Edits to a nanobody designed against a bacterial endonuclease

Target, a bacterial endonuclease or possibly one domain of it: MFNHNYYVYFLTNFKKTTIYIGVTNDMDRRLNEHNTEPKGFTNKYNCKYLIYFEHYSNVNQAIDREKQLKKWSRKKKEWLISTTNLEWNFLNDDFLGD

Starting nanobody (VHH): QVQLQESGGGLVQAGGSLRLSCAASGRIYTVLAYGWYRQAPGKEREFVATITVSGRIKYADSVKGRFTISRDNAKNTVYLQMNSLKPEDTAVYYCAATIYAPRGWSTDAKYVSYWGQGTQVTVSS

The two are predicted to dock like this:
Amino acid sequence: MFNHNYYVYFLTNFKKTTIYIGVTNDMDRRLNEHNTEPKGFTNKYNCKYLIYFEHYSNVNQAIDREKQLKKWSRKKKEWLISTTNLEWNFLNDDFLGD
Amino acid sequence: QVQLQESGGGLVQAGGSLRLSCAASGRIYTVLAYGWYRQAPGKEREFVATITVSGRIKYADSVKGRFTISRDNAKNTVYLQMNSLKPEDTAVYYCAATIYAPRGWSTDAKYVSYWGQGTQVTVSS
Repeated sequence: MFNHNYYVYFLTNFKKTTIYIGVTNDMDRRLNEHNTEPKGFTNKYNCKYLIYFEHYSNVNQAIDREKQLKKWSRKKKEWLISTTNLEWNFLNDDFLGD
Repeated sequence: QVQLQESGGGLVQAGGSLRLSCAASGRIYTVLAYGWYRQAPGKEREFVATITVSGRIKYADSVKGRFTISRDNAKNTVYLQMNSLKPEDTAVYYCAATIYAPRGWSTDAKYVSYWGQGTQVTVSS
């Protein structure tokens, strides 16, 4: 059985103008990949700051939630972020080591 | 929207051990960190230990080396293993969940979003 740590997460760029939504079973590795691997050279280079996450113990719950959230309007995504992180503080330090 | 249920408290002799459990339910998918705080009669609630969902841990100096916080993600349960207990550890122990904290997270009780009901730990000499 798996580690029961599945995350649906929102990233933003430094200026907080773009929202990227992803899912992972290893947030530390995923955040490091966004910081250190130049794969793709797309909008991802500017979207490395974690601003929202949801933790699930079931992979299907996380996948279904990601699909749902990707269909939401920008305004609805902003509302969701505001329920836990109104100021859009960057949360990376909660997952990356010191 | 987050419910926390502590268990495992009781009476123990000095030098003994107890393991506290905290089962989390409800809207737990937004929790940033879980923690344990304690309150002795006539005193303010004080920080004991905290663990983030990513596994980062902090302890109060008074318990470092004696207490261990851990988390079972599959059961959504947080534990506090308390060894080498002293009479000054006597208190009501509260499970805590933090949704938001400035600059990532904090051990300050004012940023705790949800509290459990508490479980009594009494250490006799």

The site centred on the target's strand residues F53 to Y56, together with its nearby N5, Y7 and N89 and its helical residues T84, D94 and F95. In the binder's CDR1, Y29 lay against target E54 and Y56 and paired backbone to backbone with target H55, while T30 rested on target T84 and L32 on target F53 and D94. CDR2 reached target Y7 and F95, and framework residue N73 hydrogen-bonded to target N5. In CDR3, I99, Y100 and W105 met target T84, N89 and D94, respectively.

Residues were numbered sequentially along each chain, without an antibody scheme. The structures, and every verdict on whether binding rose, fell or held, were computed rather than measured. All edits were to the binder, and each mutant was built on and compared with the reference, meaning the best design up to that point.

As a result of R27Q in CDR1, predicted affinity was neither gained nor lost. The arginine had only grazed target Y52, L80 and T83, which suggested that it had little to give up in this design. The mutant could not be placed reliably on the target, so the glutamine's contacts were unknown. The starting design remained the reference.

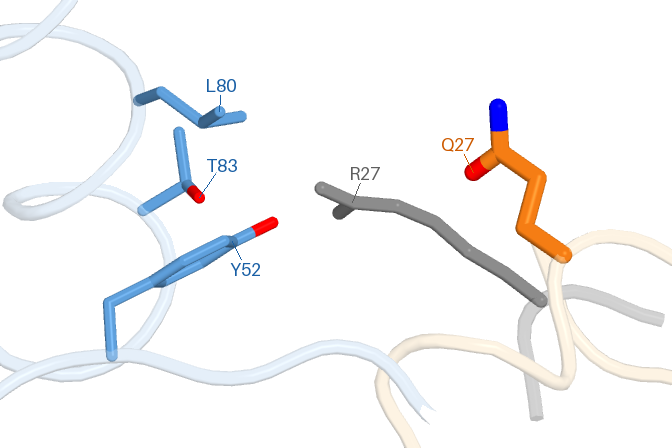
R27Q with target Y52, L80 and T83, showing the old side chain in gray, the new one in orange and target residues in blue. Each close-up shows one of several predicted models, with close polar atoms joined by dashes; the text follows the consensus of the predictions, so the two can differ.

L32R in CDR1 plus S54T in CDR2, set against the reference, gave a tie in predicted binding. The leucine had packed against target F53 and D94, and the serine against target F95. An arginine might offset poorer hydrophobic packing through attraction to the aspartate, but the mutant's pose was too uncertain to check this. Neither edit was kept.

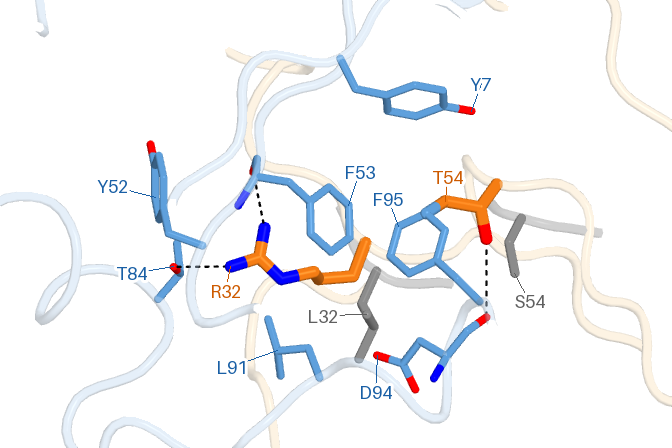
L32R and S54T among target residues including F53, D94 and F95.

When G104N was introduced in CDR3, the modelled complex was about as tight as before. The glycine had brushed target D94, and the asparagine found no lasting partner. Its neighbour, binder R103, came to rest on target D93 without evident benefit, and the edit was dropped.

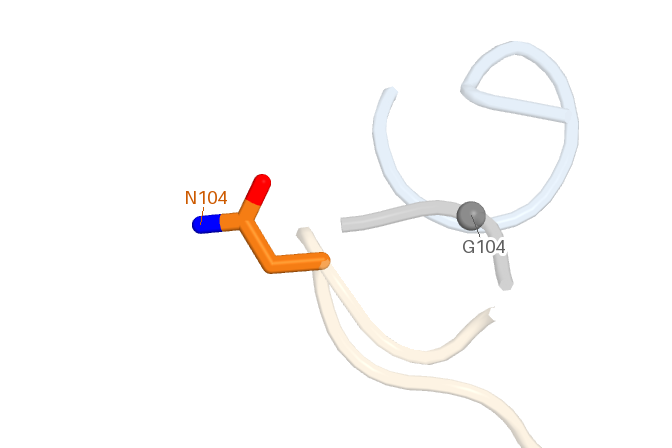
G104N, with the old binder laid onto the new pose and no target residue near enough to draw.

Basically, V31Y in CDR1 with T52K in CDR2 pushed predicted binding nowhere. The tyrosine, for all its extra bulk, touched target F53 as lightly as the valine had. The lysine turned a marginal contact with target D94 into packing, though no salt bridge appeared between the opposite charges. The reference stayed as it was.

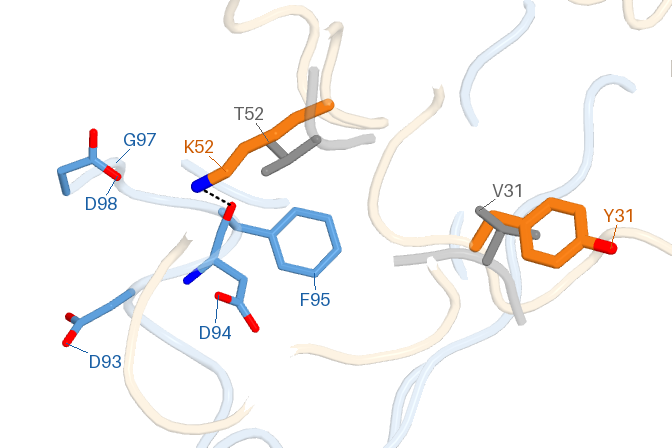
T52K and V31Y with target D93, D94, F95, G97 and D98.

As a result of A33S in CDR1 and A109E in CDR3, computed affinity was essentially unchanged. Neither position held a steady contact with the target before or after, so the added hydroxyl and negative charge probably fell outside the interface. Both edits were left behind.

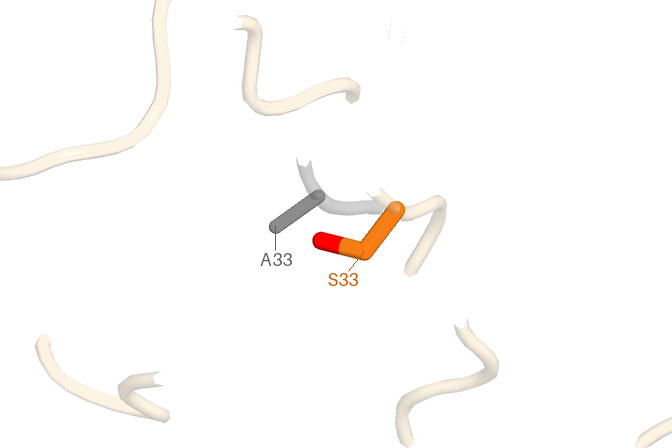
A33S, with no target residue close enough to be shown.

Between the reference and the mutant carrying L32D and S54I, the predicted advantage went to the reference, which was retained. No dependable pose emerged for the mutant. Judging from the old contacts, the aspartate would have put a negative charge beside target D94 and taken hydrophobic surface away from target F53. That could explain why it fared worse than arginine had, although the bulkier isoleucine near target F95 could also have been responsible.

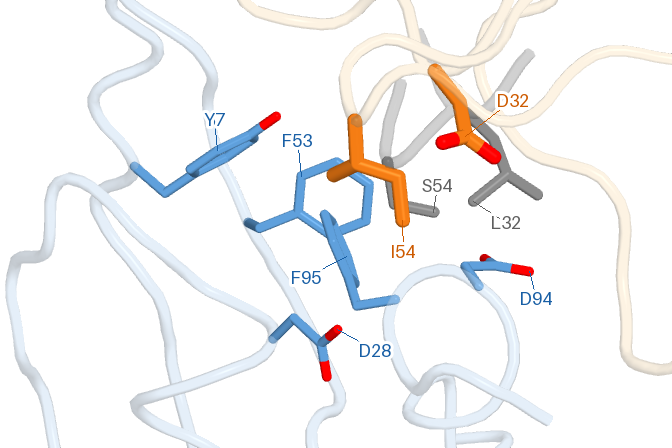
S54I and L32D with target Y7, D28, F53, D94 and F95.

When Y100H was introduced in CDR3, the complex was predicted to be weaker. The tyrosine had both packed against target N89 and hydrogen-bonded to it. Histidine's shorter ring may have given up that contact without finding a replacement, but the mutant's placement was too doubtful to tell. The edit was discarded.

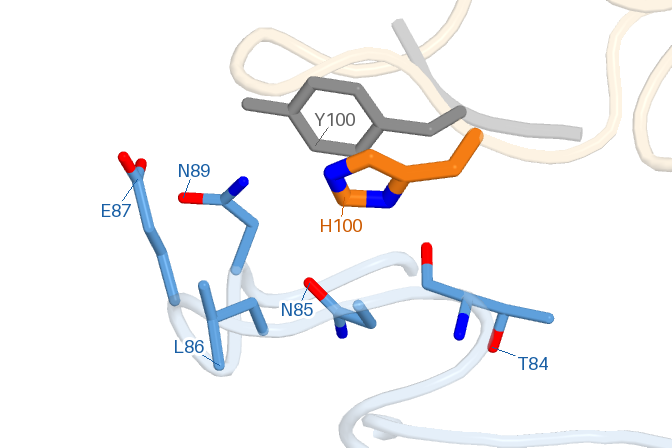
Y100H laid onto the earlier design's pose, with target T84, N85, L86, E87 and N89.

Y100N pushed predicted binding sharply upward. Where the tyrosine had engaged N89 in a target loop, the asparagine hydrogen-bonded to the backbone of target F53 and packed against that residue and target T84. A small amide could plausibly approach the strand's backbone in a way that neither the tyrosine nor the histidine ring could.

The surrounding contacts shifted too. Binder P102 settled onto target N89 and L91, and binder N73 gained a hydrogen bond to the backbone of target H4. Binder T30 lost its packing on target T84, as did binder L32 on target D94. This mutant became the reference.

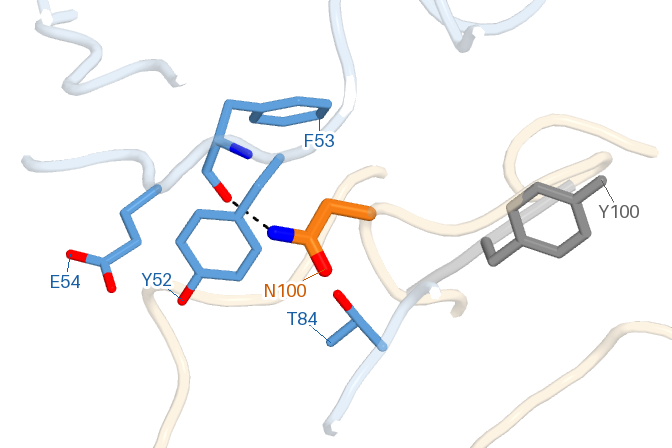
Y100N with target Y52, F53, E54 and T84, the old binder laid onto the new pose.

As a result of T30F in CDR1 and A101V in CDR3, a great deal of predicted affinity was lost. The threonine had just reached target Y52, and the alanine had skimmed target T84, L91 and D94. Both edits added bulk near the newly seated binder N100, so crowding was a reasonable guess. With no trustworthy pose and two edits at once, neither could be singled out, and both were dropped.

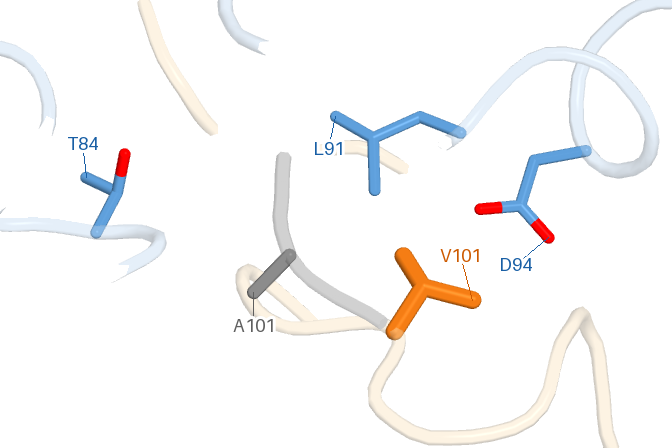
A101V with target T84, L91 and D94.

V31Q against the reference ended in a large predicted advantage for the reference. The valine had made only glancing contact with target H55, and the mutant had no reliable pose, so the contacts did not explain the loss. Perhaps a hydrophobic side chain here helped CDR1 hold its shape, which would also fit the earlier tolerance of tyrosine. Valine was kept.

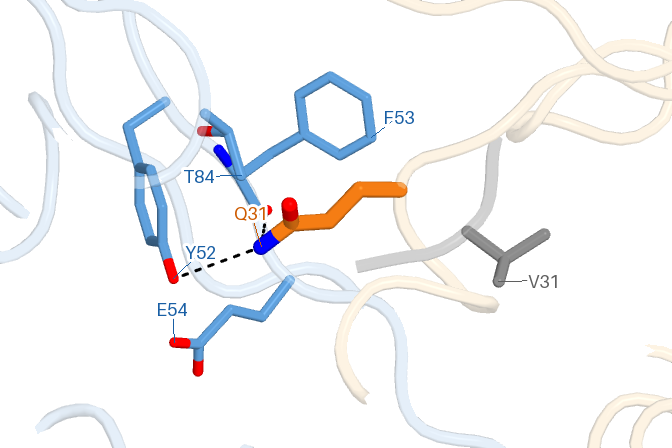
V31Q with target Y52, F53, E54 and T84.

When R56Y in CDR2 and R103N in CDR3 were introduced, the modelled complex was much weaker. Binder R56 had formed salt bridges with target D28 and D98, and had packed against target L96 while hydrogen-bonding to its backbone. Binder R103 had bonded to target D94 through its own backbone. Removing positive charge beside this acidic surface may have been costly, but the mutant's pose was unresolved and the edits were not tested apart. Neither was carried forward.

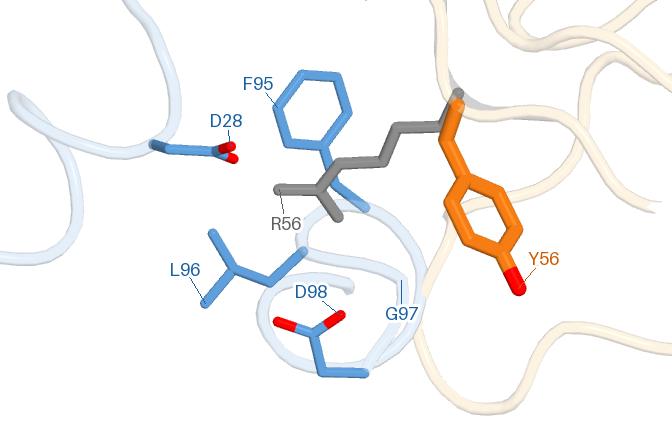
R56Y laid onto the earlier design's pose, with target D28, F95, L96, G97 and D98.

Basically, Y29R in CDR1 pushed computed binding downward. The arginine preserved the packing on target E54 and Y56 and the backbone pairing with target H55, and added a hydrogen bond to that same backbone. Binder R27 gained a bond to target T83, and binder T30 packed against target Y52 and T84. However, binder N100 lost its packing on target T84, binder P102 left target L91, and binder N73 lost its bond to target H4. The gains in CDR1 seemed not to repay the loss of the tyrosine and those other contacts, and the reference stood.

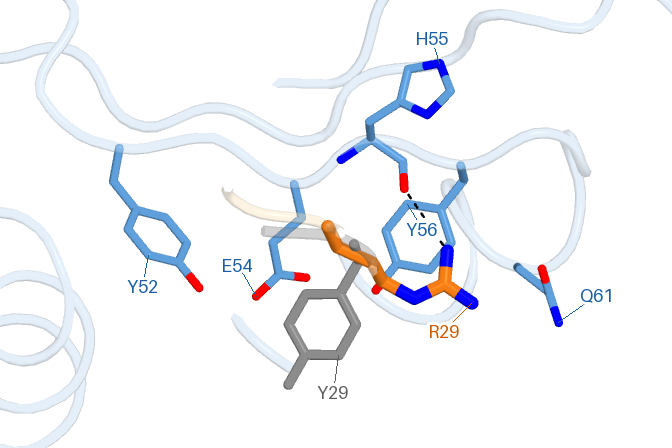
Y29R with target Y52, E54, H55, Y56 and Q61.

As a result of T30V in CDR1, predicted affinity was gained. The threonine had made only faint contact with target Y52, whereas the valine packed against target T84. Binder R27 also formed a hydrogen bond to target T83, and binder L32 regained its packing on target D94. Valine has nearly the shape of threonine, with a methyl in place of the hydroxyl, so the position appeared to favor a less polar side chain of the same size. T30V joined Y100N in the reference.

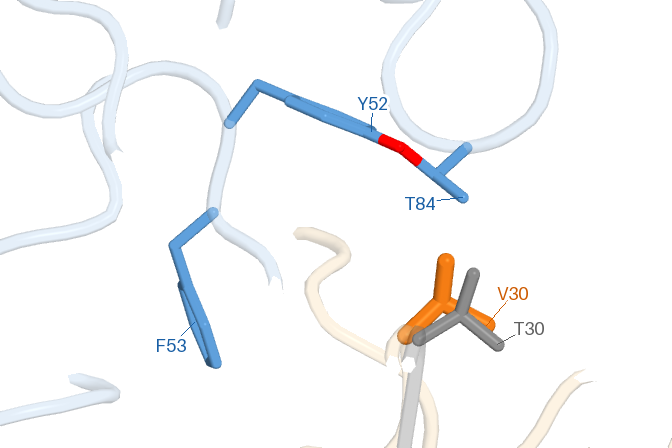
T30V with target Y52, F53 and T84.

L32F in CDR1 plus R103G in CDR3, compared with the reference, gave the predicted advantage to the mutant. The phenylalanine covered target F53, D94 and F95, as the leucine had, and its ring may have fitted those aromatic neighbours better. The glycine only brushed target D94, to which the arginine's backbone had been hydrogen-bonded, though its flexibility could have helped CDR3 settle. Binder S54 lost its packing on target F95, and binder R56 lost its hold on target L96. The gain could not be assigned to either edit alone, and both entered the reference.

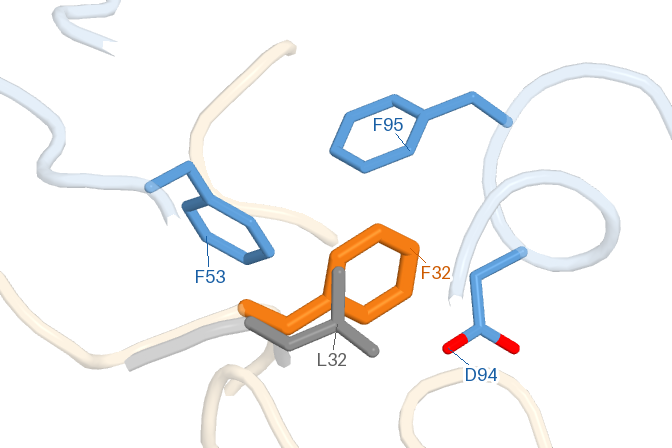
L32F with target F53, D94 and F95.

When V31I was introduced, the complex was predicted to be no different in strength. Like the valine, the isoleucine lay at the fringe of target F53 and H55, and it preserved the hydrophobic, branched character of the position. Binder N73 picked up a hydrogen bond to the backbone of target H4 with no clear benefit. The edit was not adopted.

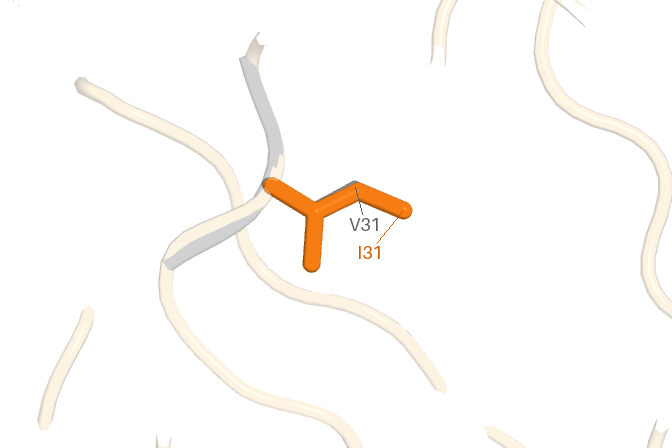
V31I, with no target residue within drawing distance.

R27E pushed expected binding downward. The arginine had by now been hydrogen-bonding to target T83, and the glutamate made no stable contact. A bond gained between binder N73 and the backbone of target H4 did not compensate. Glutamine had been tolerated here when the arginine was scarcely engaged, so the cost could have reflected the lost bond, the reversed charge or both. The arginine stayed.

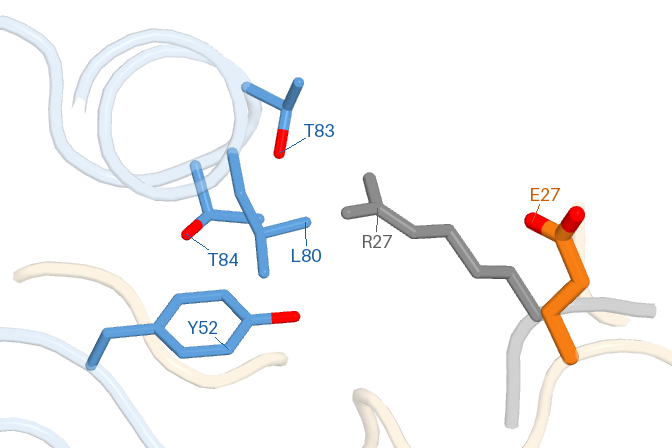
R27E with target Y52, L80, T83 and T84.

As a result of Y29F, predicted affinity fell steeply. The phenylalanine still packed against target E54 and Y56 and still paired with the backbone of target H55. Only the hydroxyl had been removed, and the contacts did not reveal why that mattered so much. The reference kept its tyrosine.

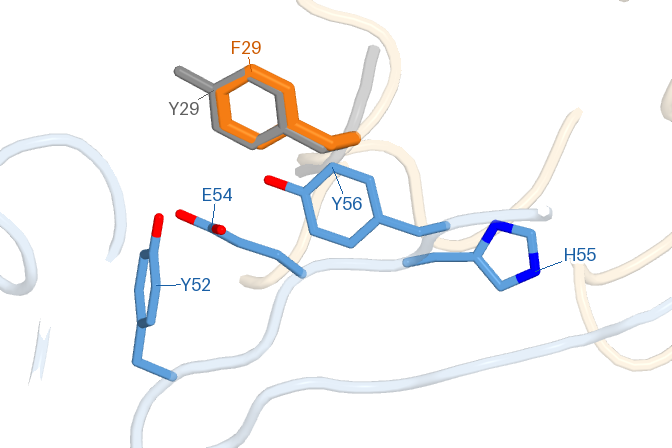
Y29F with target Y52, E54, H55 and Y56.

The best design overall carried T30V, L32F, Y100N and R103G. It was predicted to bind far better than the starting nanobody, and its interface was modelled with confidence.

Final sequence: QVQLQESGGGLVQAGGSLRLSCAASGRIYVVFAYGWYRQAPGKEREFVATITVSGRIKYADSVKGRFTISRDNAKNTVYLQMNSLKPEDTAVYYCAATINAPGGWSTDAKYVSYWGQGTQVTVSS

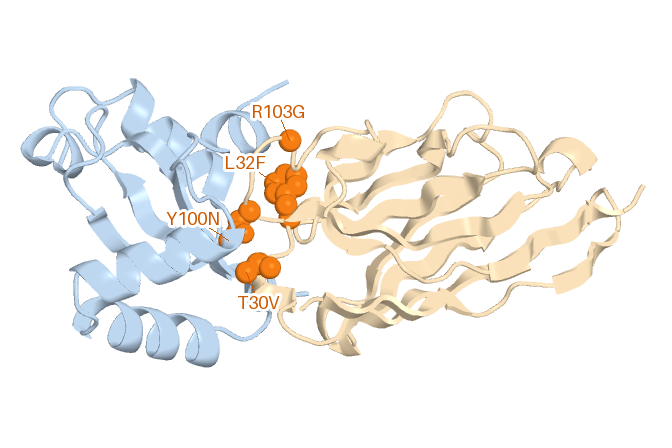
The whole final complex, with the target in pale blue, the binder in pale orange and the side chains that differ from the start as orange spheres.

The predictions favored a binder that held the target's Y52 to Y56 strand from both CDR1 and CDR3. At binder position 100 they preferred asparagine, a small amide that in the final design hydrogen-bonded to target T84 and the backbone of target F53. CDR1 did best with tyrosine at 29, a compact nonpolar valine at 30 against target T84, valine or isoleucine at 31, and arginine at 27 within reach of target T83. Phenylalanine at binder 32, lying on target F53, D94 and F95, was favored in combination with glycine at 103. Around this core, binder R56, G104 and W105 hydrogen-bonded with target D94, while binder V53 packed against target Y7 and H55, I99 against target T84, and P102 against target N89.

The binder edits to avoid, by the same predictions, were a ring such as tyrosine or histidine at 100, glutamine at 31, glutamate at 27, and arginine or even phenylalanine at 29. Also disfavored, though tested only as pairs, were added bulk at 30 and 101, aspartate at 32 with isoleucine at 54, and exchanging the arginines at 56 and 103 for tyrosine and asparagine beside the target's acidic residues.